The target was the methylated-DNA-[protein]-cysteine S-methyltransferase from Stomatobaculum, a member of a family that repairs alkylated DNA.

Target sequence, possibly one domain of the protein: MMYIAHADSPVGALTLASADGATLSGLWIDGQKYDRALLKEETVRECETDSLAIFRETARWLKLYFSGQEPNFYPRLSFSGSEFRKEIAREMLSVPYGRTASYKQLAESLAARQGKSYVSPHATGGAVAHNPLLILIPCHRIIGADGRLTGYAGGLERKKYLLALEAGQL

The starting design was a 67-residue minibinder: QRTPAEQRRYNRDLAWFRRKEREYRRLNGGDSAAVRRNLRNLIAATRALDLMSDDQEEAAEEIARSV

Co-folded model of the target and the binder:
């Protein structure tokens, strides 16, 4: 069983998902790559954003974020995926609002935490691309070492928008 | 009192937070308020993602006090 809710945003319609009403399991931009991947074999129940505490908290976060403010709290998150993908999600969360980091920097930071000399940048890119909690886990802040945007599950125009919003350049 | 395994996890987590603190100091050019904001938001995000263990909470509190 997965509860879902829908919200509008400057980057299009969003779908929020929660299994327990207390933690957020998914946040997708409708039509993105890997859209709603966690819902494929789930019974889905449609809700209003104000019907569950987690959806109200997430909507509050999104309202602040899209107003051009850095939220100082997070809704509770339930991350589904490999330990490697979860570790990369933790590293992405460490990239501050308004800043960027390279895929290589993410891989190097994880290698250091694990006491390893190497973590694959290619595997890191895969974990970034399969992020189930767009915007909240900031895969849009991860760019190529040469400054190229390279990719985004929601498309490069949305990536540009989020980066410009965080930089105060809209 | 921590077991040896708990002490290793605490040390690893503290080292990770200290590496992030150094990065935030580089990014913010000595703006101590900005560094504190970056660290507090990192702690909040980590807590939201992982439901931090007692060792992770102690490491996070140590960093928060030091900044």
């Amino acid at each position: 069983m997965m509860y879902i809710a829908h919200a509008d945003s400057p980057v299009g319609a969003l779908t929020l998902a929660s299994a327990d009403g207390a933690t957020l399991s998914g946040l997708w931009i409708d039509g993105q790559k890997y859209d709603r991947a966690l819902l494929k074999e789930e019974t889905v129940r449609e809700c209003e954003t104000d019907s569950l505490a987690i959806f109200r908290e997430t909507a509050r976060w999104l309202k602040l974020y899209f107003s051009g403010q850095e939220p100082n709290f997070y809704p509770r998150l339930s991350f589904s995926g490999s330990e490697f993908r979860k570790e990369i999600a933790r590293e992405m969360l460490s990239v501050p609002y308004g800043r960027t980091a390279s895929y290589k920097q993410l891989a190097e930071s994880l290698a250091a935490r694990q006491g390893k000399s190497y973590v694959s940048p290619h595997a890191t890119g895969g974990a970034v691309a399969h992020n189930p909690l767009l915007i909240l886990i900031p895969c849009h802040r991860i760019i190529g070492a040469d400054g190229r945007l390279t990719g985004y599950a929601g498309g490069l125009e949305r990536k540009k928008y989020l980066l410009a919003l965080e930089a105060g350049q809209l | 009192q921590r077991t040896p395994a708990e002490q290793r996890r605490y040390n690893r987590d503290l080292a990770w937070f200290r590496r992030k603190e150094r990065e935030y100091r580089r990014l913010n050019g000595g703006d101590s308020a900005a560094v504190r904001r970056n660290l507090r938001n990192l702690i909040a995000a980590t807590r939201a993602l992982d439901l931090m263990s007692d060792d992770q909470e102690e490491a996070a509190e140590e960093i928060a006090r030091s900044v």

The site combined a helical face, carrying the target's Arg90, Glu91, Leu93, Ser94 and nearby Arg113, with loops from Glu70 to Phe79 and around Pro96 and Arg99. The binder's first helix laid Asp13, Trp16, Lys20 and Tyr24 along the more polar side, while its second brought Leu42, Ala45, Ala48 and Leu49 to the surface around the target's Tyr74, Leu77, Leu93 and Ser94. All structures and binding effects here were computed, and only experiments could confirm them. Each round was compared with the reference, the best design up to that point.

The variant in round 1, with N41Y, L42R and A48S, was predicted to be far less able to bind. In the reference, the binder's Asn41 hydrogen-bonded to the target's Glu70, Leu42 rested on Ser94, and Ala48 sat against Tyr74 while making a backbone hydrogen bond with Leu77. The variant could not be placed reliably on the target, so its contacts offered no explanation.

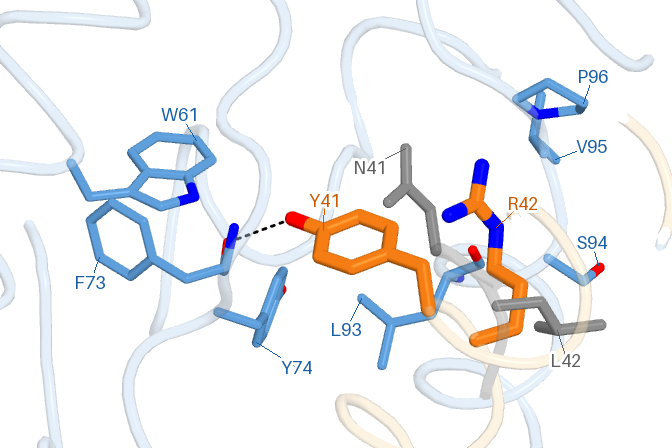
N41Y and L42R near the target's Tyr74, Leu93, Ser94 and Pro96, with old side chains gray, new ones orange and target residues blue. Here and below, any dashes link polar atoms that lie close in one sampled model; only those that persist from model to model count as bonds in the text.

For L42F and L51I in round 2, the predicted direction of binding was essentially level. The binder's Phe42 kept the leucine's contact with the target's Ser94 and reached Leu93 too, suggesting room for a larger hydrophobic group. Position 51 only grazed the target's Arg76 with either side chain. The starting design remained the reference.

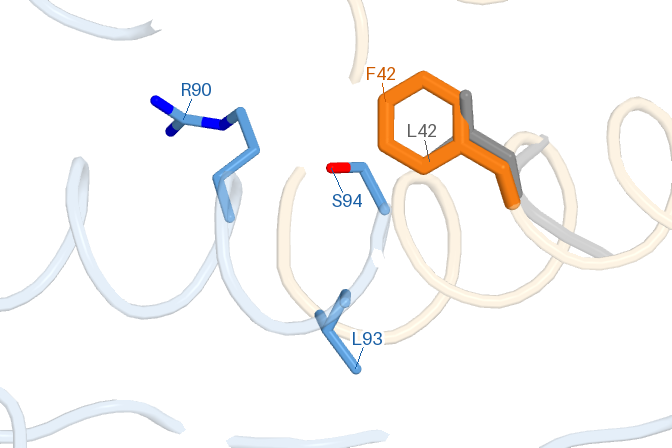
L42F beside the target's Arg90, Leu93 and Ser94.

On the prediction for round 3, A48I and L49E would make binding weaker. The binder's Leu49 had lain among the target's Phe79, Lys86, Ala89, Arg90 and Leu93. Glu49 instead formed a salt bridge with Arg76 and took over the backbone bond to Leu77, while Ile48 left Tyr74 for Leu77 and Leu93. This stretch had apparently shifted, and its new polar contacts may not have repaid the lost leucine packing.

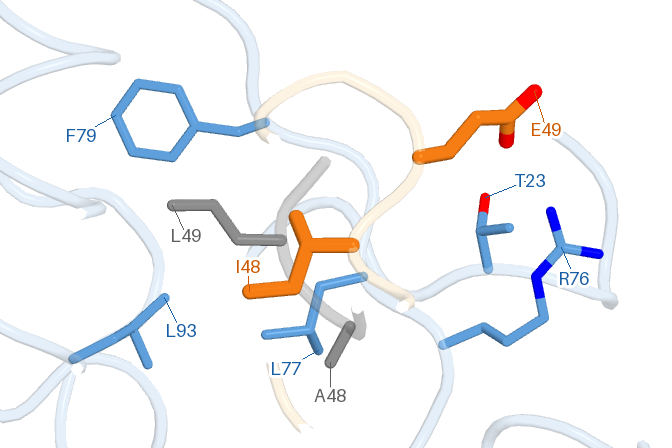
L49E and A48I near the target's Arg76, Leu77, Phe79 and Leu93, with the old binder laid onto the new pose.

Were the binder to take on D13E and L51I, as in round 4, the expected result would be little change in binding. The longer Glu13 bridged to the target's Arg90 as well as Arg113, Asp13's original partner, and Ile51 had no lasting contact. An additional salt bridge may be worth little where water competes for the charges. Neither mutation was kept.

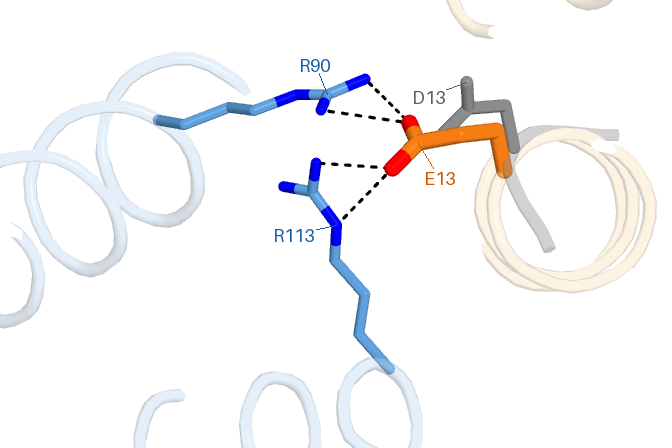
D13E with the target's Arg90 and Arg113.

Round 5, L27A with L42P, amounted to a large downgrade in predicted binding. The binder's Leu27 had covered the target's Pro96 and Arg99, with a backbone hydrogen bond to the latter, whereas alanine merely brushed Arg99. Pro42 still met Ser94, but proline lacks the amide hydrogen a helix needs, and Ala48 lost the target's Tyr74. Lost packing, a distorted helix or both could have been responsible.

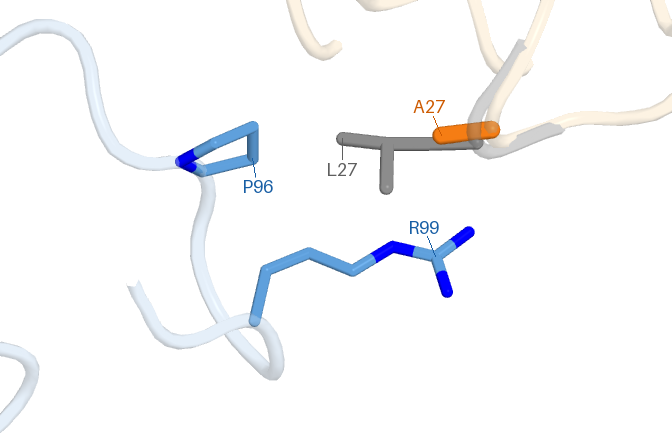
L27A next to the target's Pro96 and Arg99.

In round 6, N11D and N38Q were thought to leave the binder better able to bind. Position 11 made no consistent contact before or after, and Gln38 lay against the target's Pro96 just as Asn38 had. The binder's Ala48 gained packing against Leu77, but other contacts dropped away, so the interface did not clearly explain the gain. Glutamine generally suits a helix better than asparagine, which may have helped. Both mutations entered the reference.

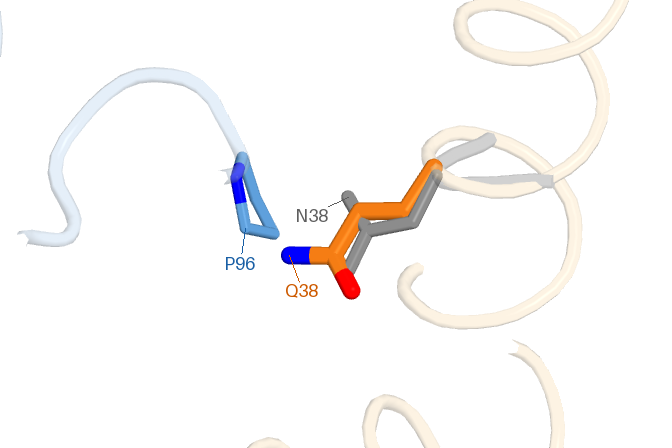
N38Q against the target's Pro96.

With L42F, A45G and L49E in round 7, predicted binding moved sharply downward. Phe42 met the target's Leu93 and Ser94, as it had without penalty in round 2. Gly45 all but lost the alanine's contact with Tyr74 and Leu93. Leu49 now lay against the target's Leu77 and Leu93, and its replacement put a carboxylate among those residues, Phe79 and Ile137. Burying a charge and removing a helix-favoring methyl group were both plausible costs.

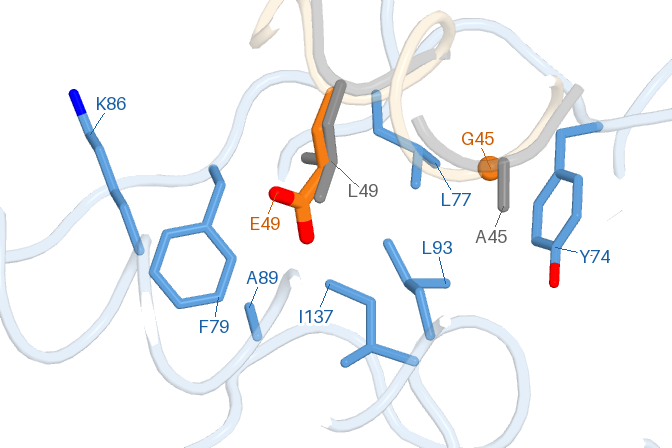
L49E and A45G among the target's Tyr74, Leu77, Phe79, Leu93 and Ile137.

By the prediction for round 8, R19A and R47S would make binding about the same. Shortening the binder's Arg19 removed its contact with the target's Ala112, and position 47 stayed clear of the target either way. Neither arginine seemed to contribute much, and the reference stood.

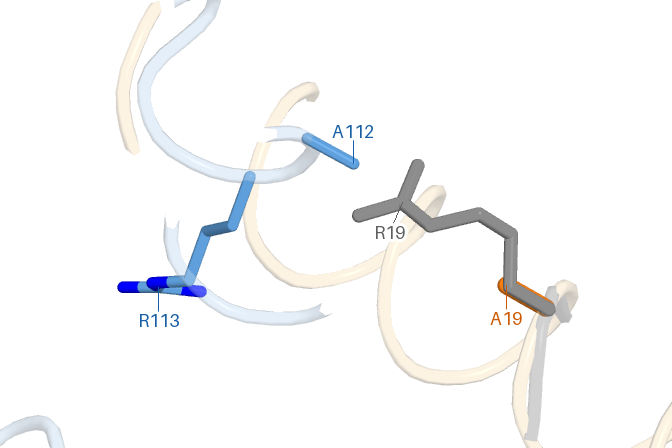
R19A near the target's Ala112 and Arg113.

Were the binder to adopt round 9's R47Q and A48I, the modelled result would be a severe loss of binding. Position 47 again made no lasting contact. Ile48 touched the target's Tyr74 and Arg76 but gave up both the alanine's packing and its backbone bond with Leu77. Since serine had been tolerated at 47, the isoleucine was the likelier cause, its branched side chain perhaps holding the backbones apart.

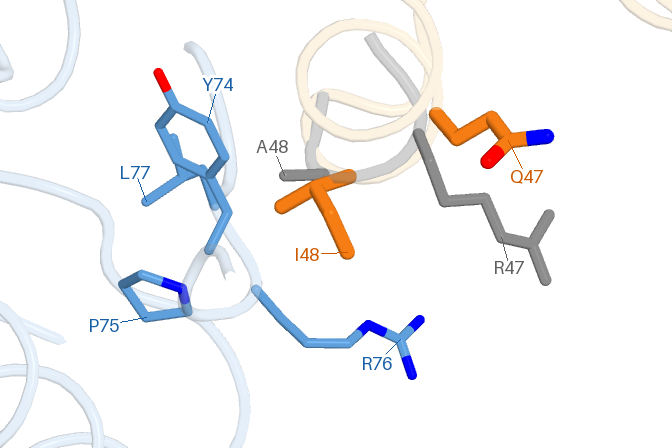
A48I and R47Q by the target's Tyr74, Pro75, Arg76 and Leu77.

D13E and K20Q, in round 10, could be thought of as a downgrade to predicted binding. Glu13 paired with the target's Arg90 and Arg113, as in the neutral round 4. Gln20 kept the lysine's contacts with Ser94 but lost its salt bridge to Glu91 and its hydrogen bond to Ser109. That pointed to the missing positive charge, although contacts also changed elsewhere, including loss of the binder's Asn28 bond to Arg99.

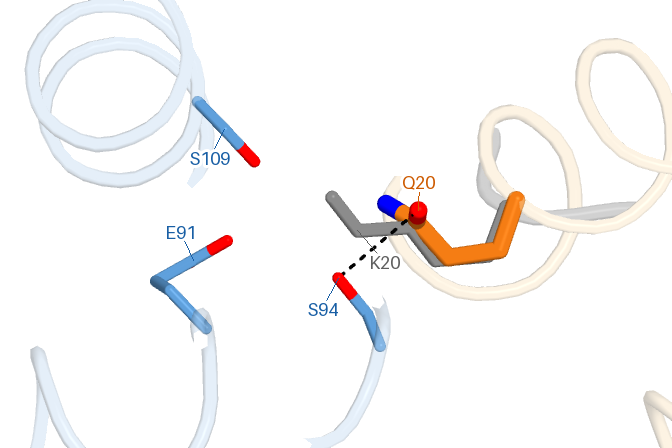
K20Q facing the target's Glu91, Ser94 and Ser109.

The round 11 variant, with Q7E, A44K and T46L, was predicted to be better able to bind. Ala44 had only skimmed the target's Asn72 and Tyr74, whereas Lys44 lay along Asn72 and hydrogen-bonded to its backbone. Leu46 lightly touched Arg90 and Leu93, which threonine had not, and position 7 remained out of contact. The binder's Leu42 also gained Leu93, while Leu49 exchanged Leu93 for Ser78 and Phe79. The lysine's bond was an attractive explanation, but was never tested alone. All three mutations were carried into the new reference.

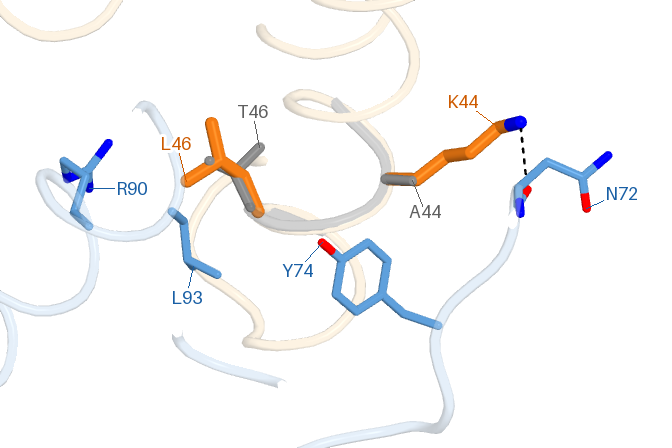
A44K and T46L with the target's Asn72, Tyr74, Arg90 and Leu93.

For R12D, K44Y and A48F in round 12, the computed direction was steeply downward. Position 12 remained marginal, near the target's Arg113, and Tyr44 lost the lysine's hydrogen bond to Asn72. Phe48 retained the backbone bond to Leu77, but lay over Tyr74, Pro75 and Arg76 and no longer nestled against the leucine. Preserving that bond was evidently not enough, and either aromatic replacement could have done harm.

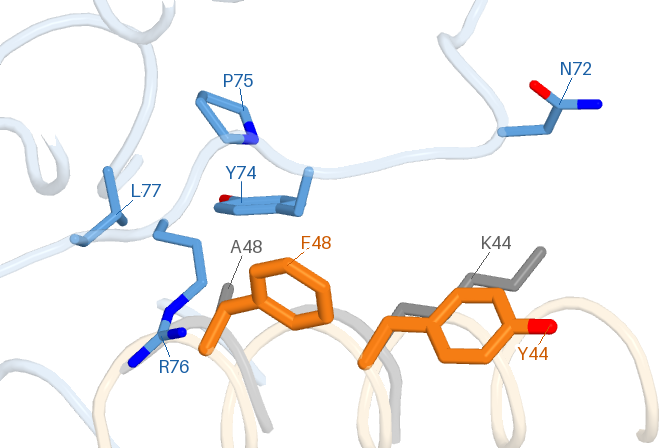
A48F and K44Y along the target's Asn72, Tyr74, Pro75, Arg76 and Leu77.

On the prediction for round 13, R19I, L27Y and L51I would make no real difference to binding. Ile19 let go of the target's Ala112, while Tyr27 reproduced the leucine's contacts with Pro96 and Arg99. Position 51, by now resting on Lys86 and Arg90, stayed there as isoleucine and added a backbone hydrogen bond to Arg90. These positions seemed accommodating, but the reference was unchanged.

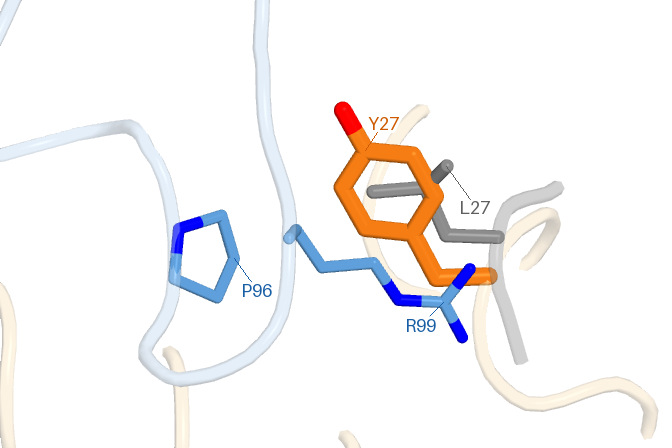
L27Y over the target's Pro96 and Arg99.

Were the binder given Q38R and L42K, as in round 14, a large loss of binding would be expected. Arg38 stayed on the target's Pro96 and added a hydrogen bond to the Tyr97 backbone. Lys42 kept the leucine's neighbors and bonded to the Leu93 backbone, but brought its charge close to the target's Arg141. The binder's Lys20 also lost Glu91 and Ser109. Repulsion and the cost of shielding a charge from water may have outweighed the new bonds.

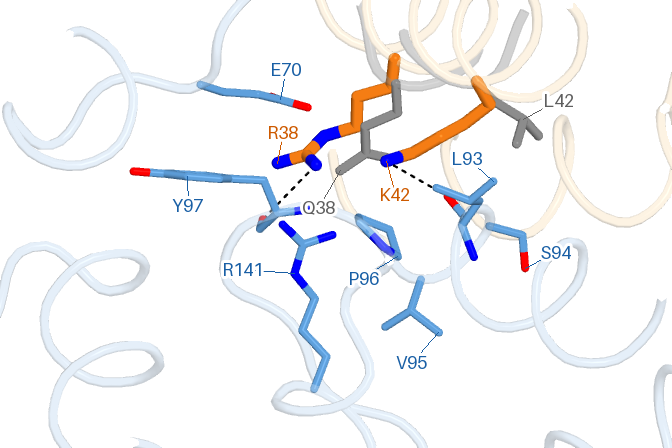
L42K and Q38R near the target's Leu93, Ser94, Pro96, Tyr97 and Arg141.

Round 15 brought R9L, D13S and L49N, best read as a major downgrade to predicted binding. Leu9 removed a positive charge from beside the target's Arg113, which should have been harmless. Ser13, however, offered only a hydrogen bond to Arg113 where aspartate had formed salt bridges with it and Arg90. Asn49 left Ser78 and Phe79 and set a polar amide against Leu77 and Leu93. The changes at 13 and 49 could each have contributed.

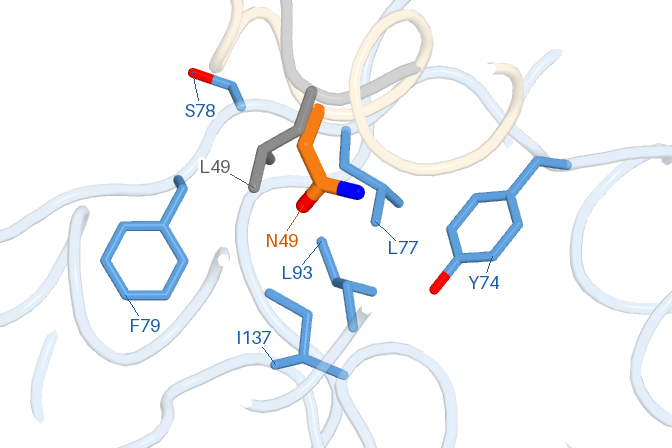
L49N among the target's Tyr74, Leu77, Ser78, Phe79, Leu93 and Ile137.

In round 16, W16Y, N28S and L49F were thought to leave the binder less able to bind. Tyr16 kept the tryptophan's hydrogen bond to the target's Glu91 and its contact with Arg113, but not its reach to Arg90 and Ser94. Ser28 lost the bond to Arg99. Phe49 extended toward Leu133, Leu136 and Ile137, yet the binder's Asp13 lost Arg113 and Asn41 lost Glu70. The ring may have displaced the binder, or simply failed to offset the other mutations.

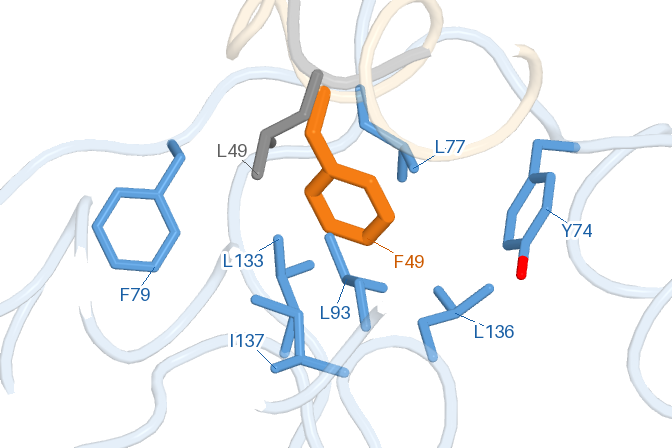
L49F with the target's Tyr74, Leu77, Leu93, Leu133, Leu136 and Ile137.

With L27H and L42Q in round 17, predicted binding went down. His27 held on to the target's Arg99 but lost Pro96, and Gln42 retained Ser94 but lost Leu93. Each polar replacement had surrendered a hydrophobic partner, which probably accounted for the decline.

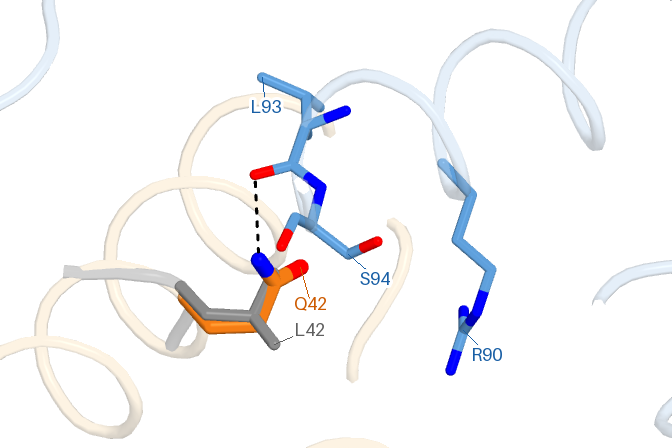
L42Q beside the target's Arg90, Leu93 and Ser94.

The best design overall was therefore the round 11 reference, carrying Q7E, N11D, N38Q, A44K and T46L. It had a confidently modelled interface and was predicted to bind better than the start.

Its sequence was: QRTPAEERRYDRDLAWFRRKEREYRRLNGGDSAAVRRQLRNLIKALRALDLMSDDQEEAAEEIARSV

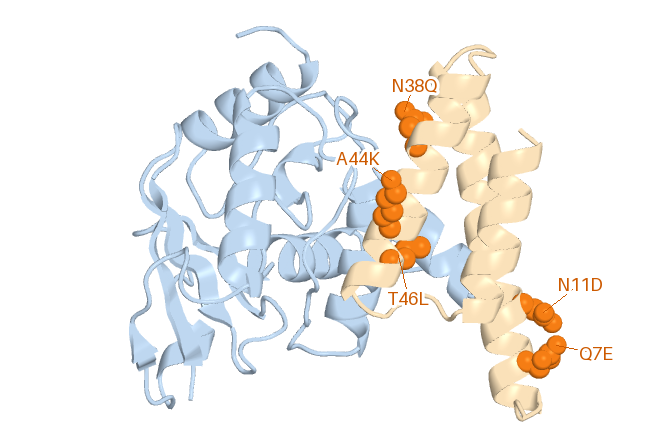
The whole final complex, with the target pale blue, the binder pale orange and side chains that differ from the start as orange spheres.

With the caveat that mutations always came in groups, the predictions favored a close hydrophobic fit on the binder's second helix. That meant leucine, or perhaps phenylalanine, at 42 against the target's Leu93 and Ser94, alanine at 45 and 48 by Tyr74, an intact backbone bond to Leu77, and leucine at 49 near Leu77 and Phe79. Glutamine at 38, leucine at 46 and a lysine at 44 reaching the target's Asn72 accompanied the gains.

On the first helix, they favored an acid at 13 for the target's Arg90 and Arg113, tryptophan at 16, lysine at 20 for Glu91, and leucine or tyrosine at 27 over Pro96. The binder's Tyr24 was never varied, while positions 19, 47 and 51 tolerated change. The predictions argued against charged or polar side chains at 42 and 49, proline or glycine within the second helix, and anything larger than alanine at 48.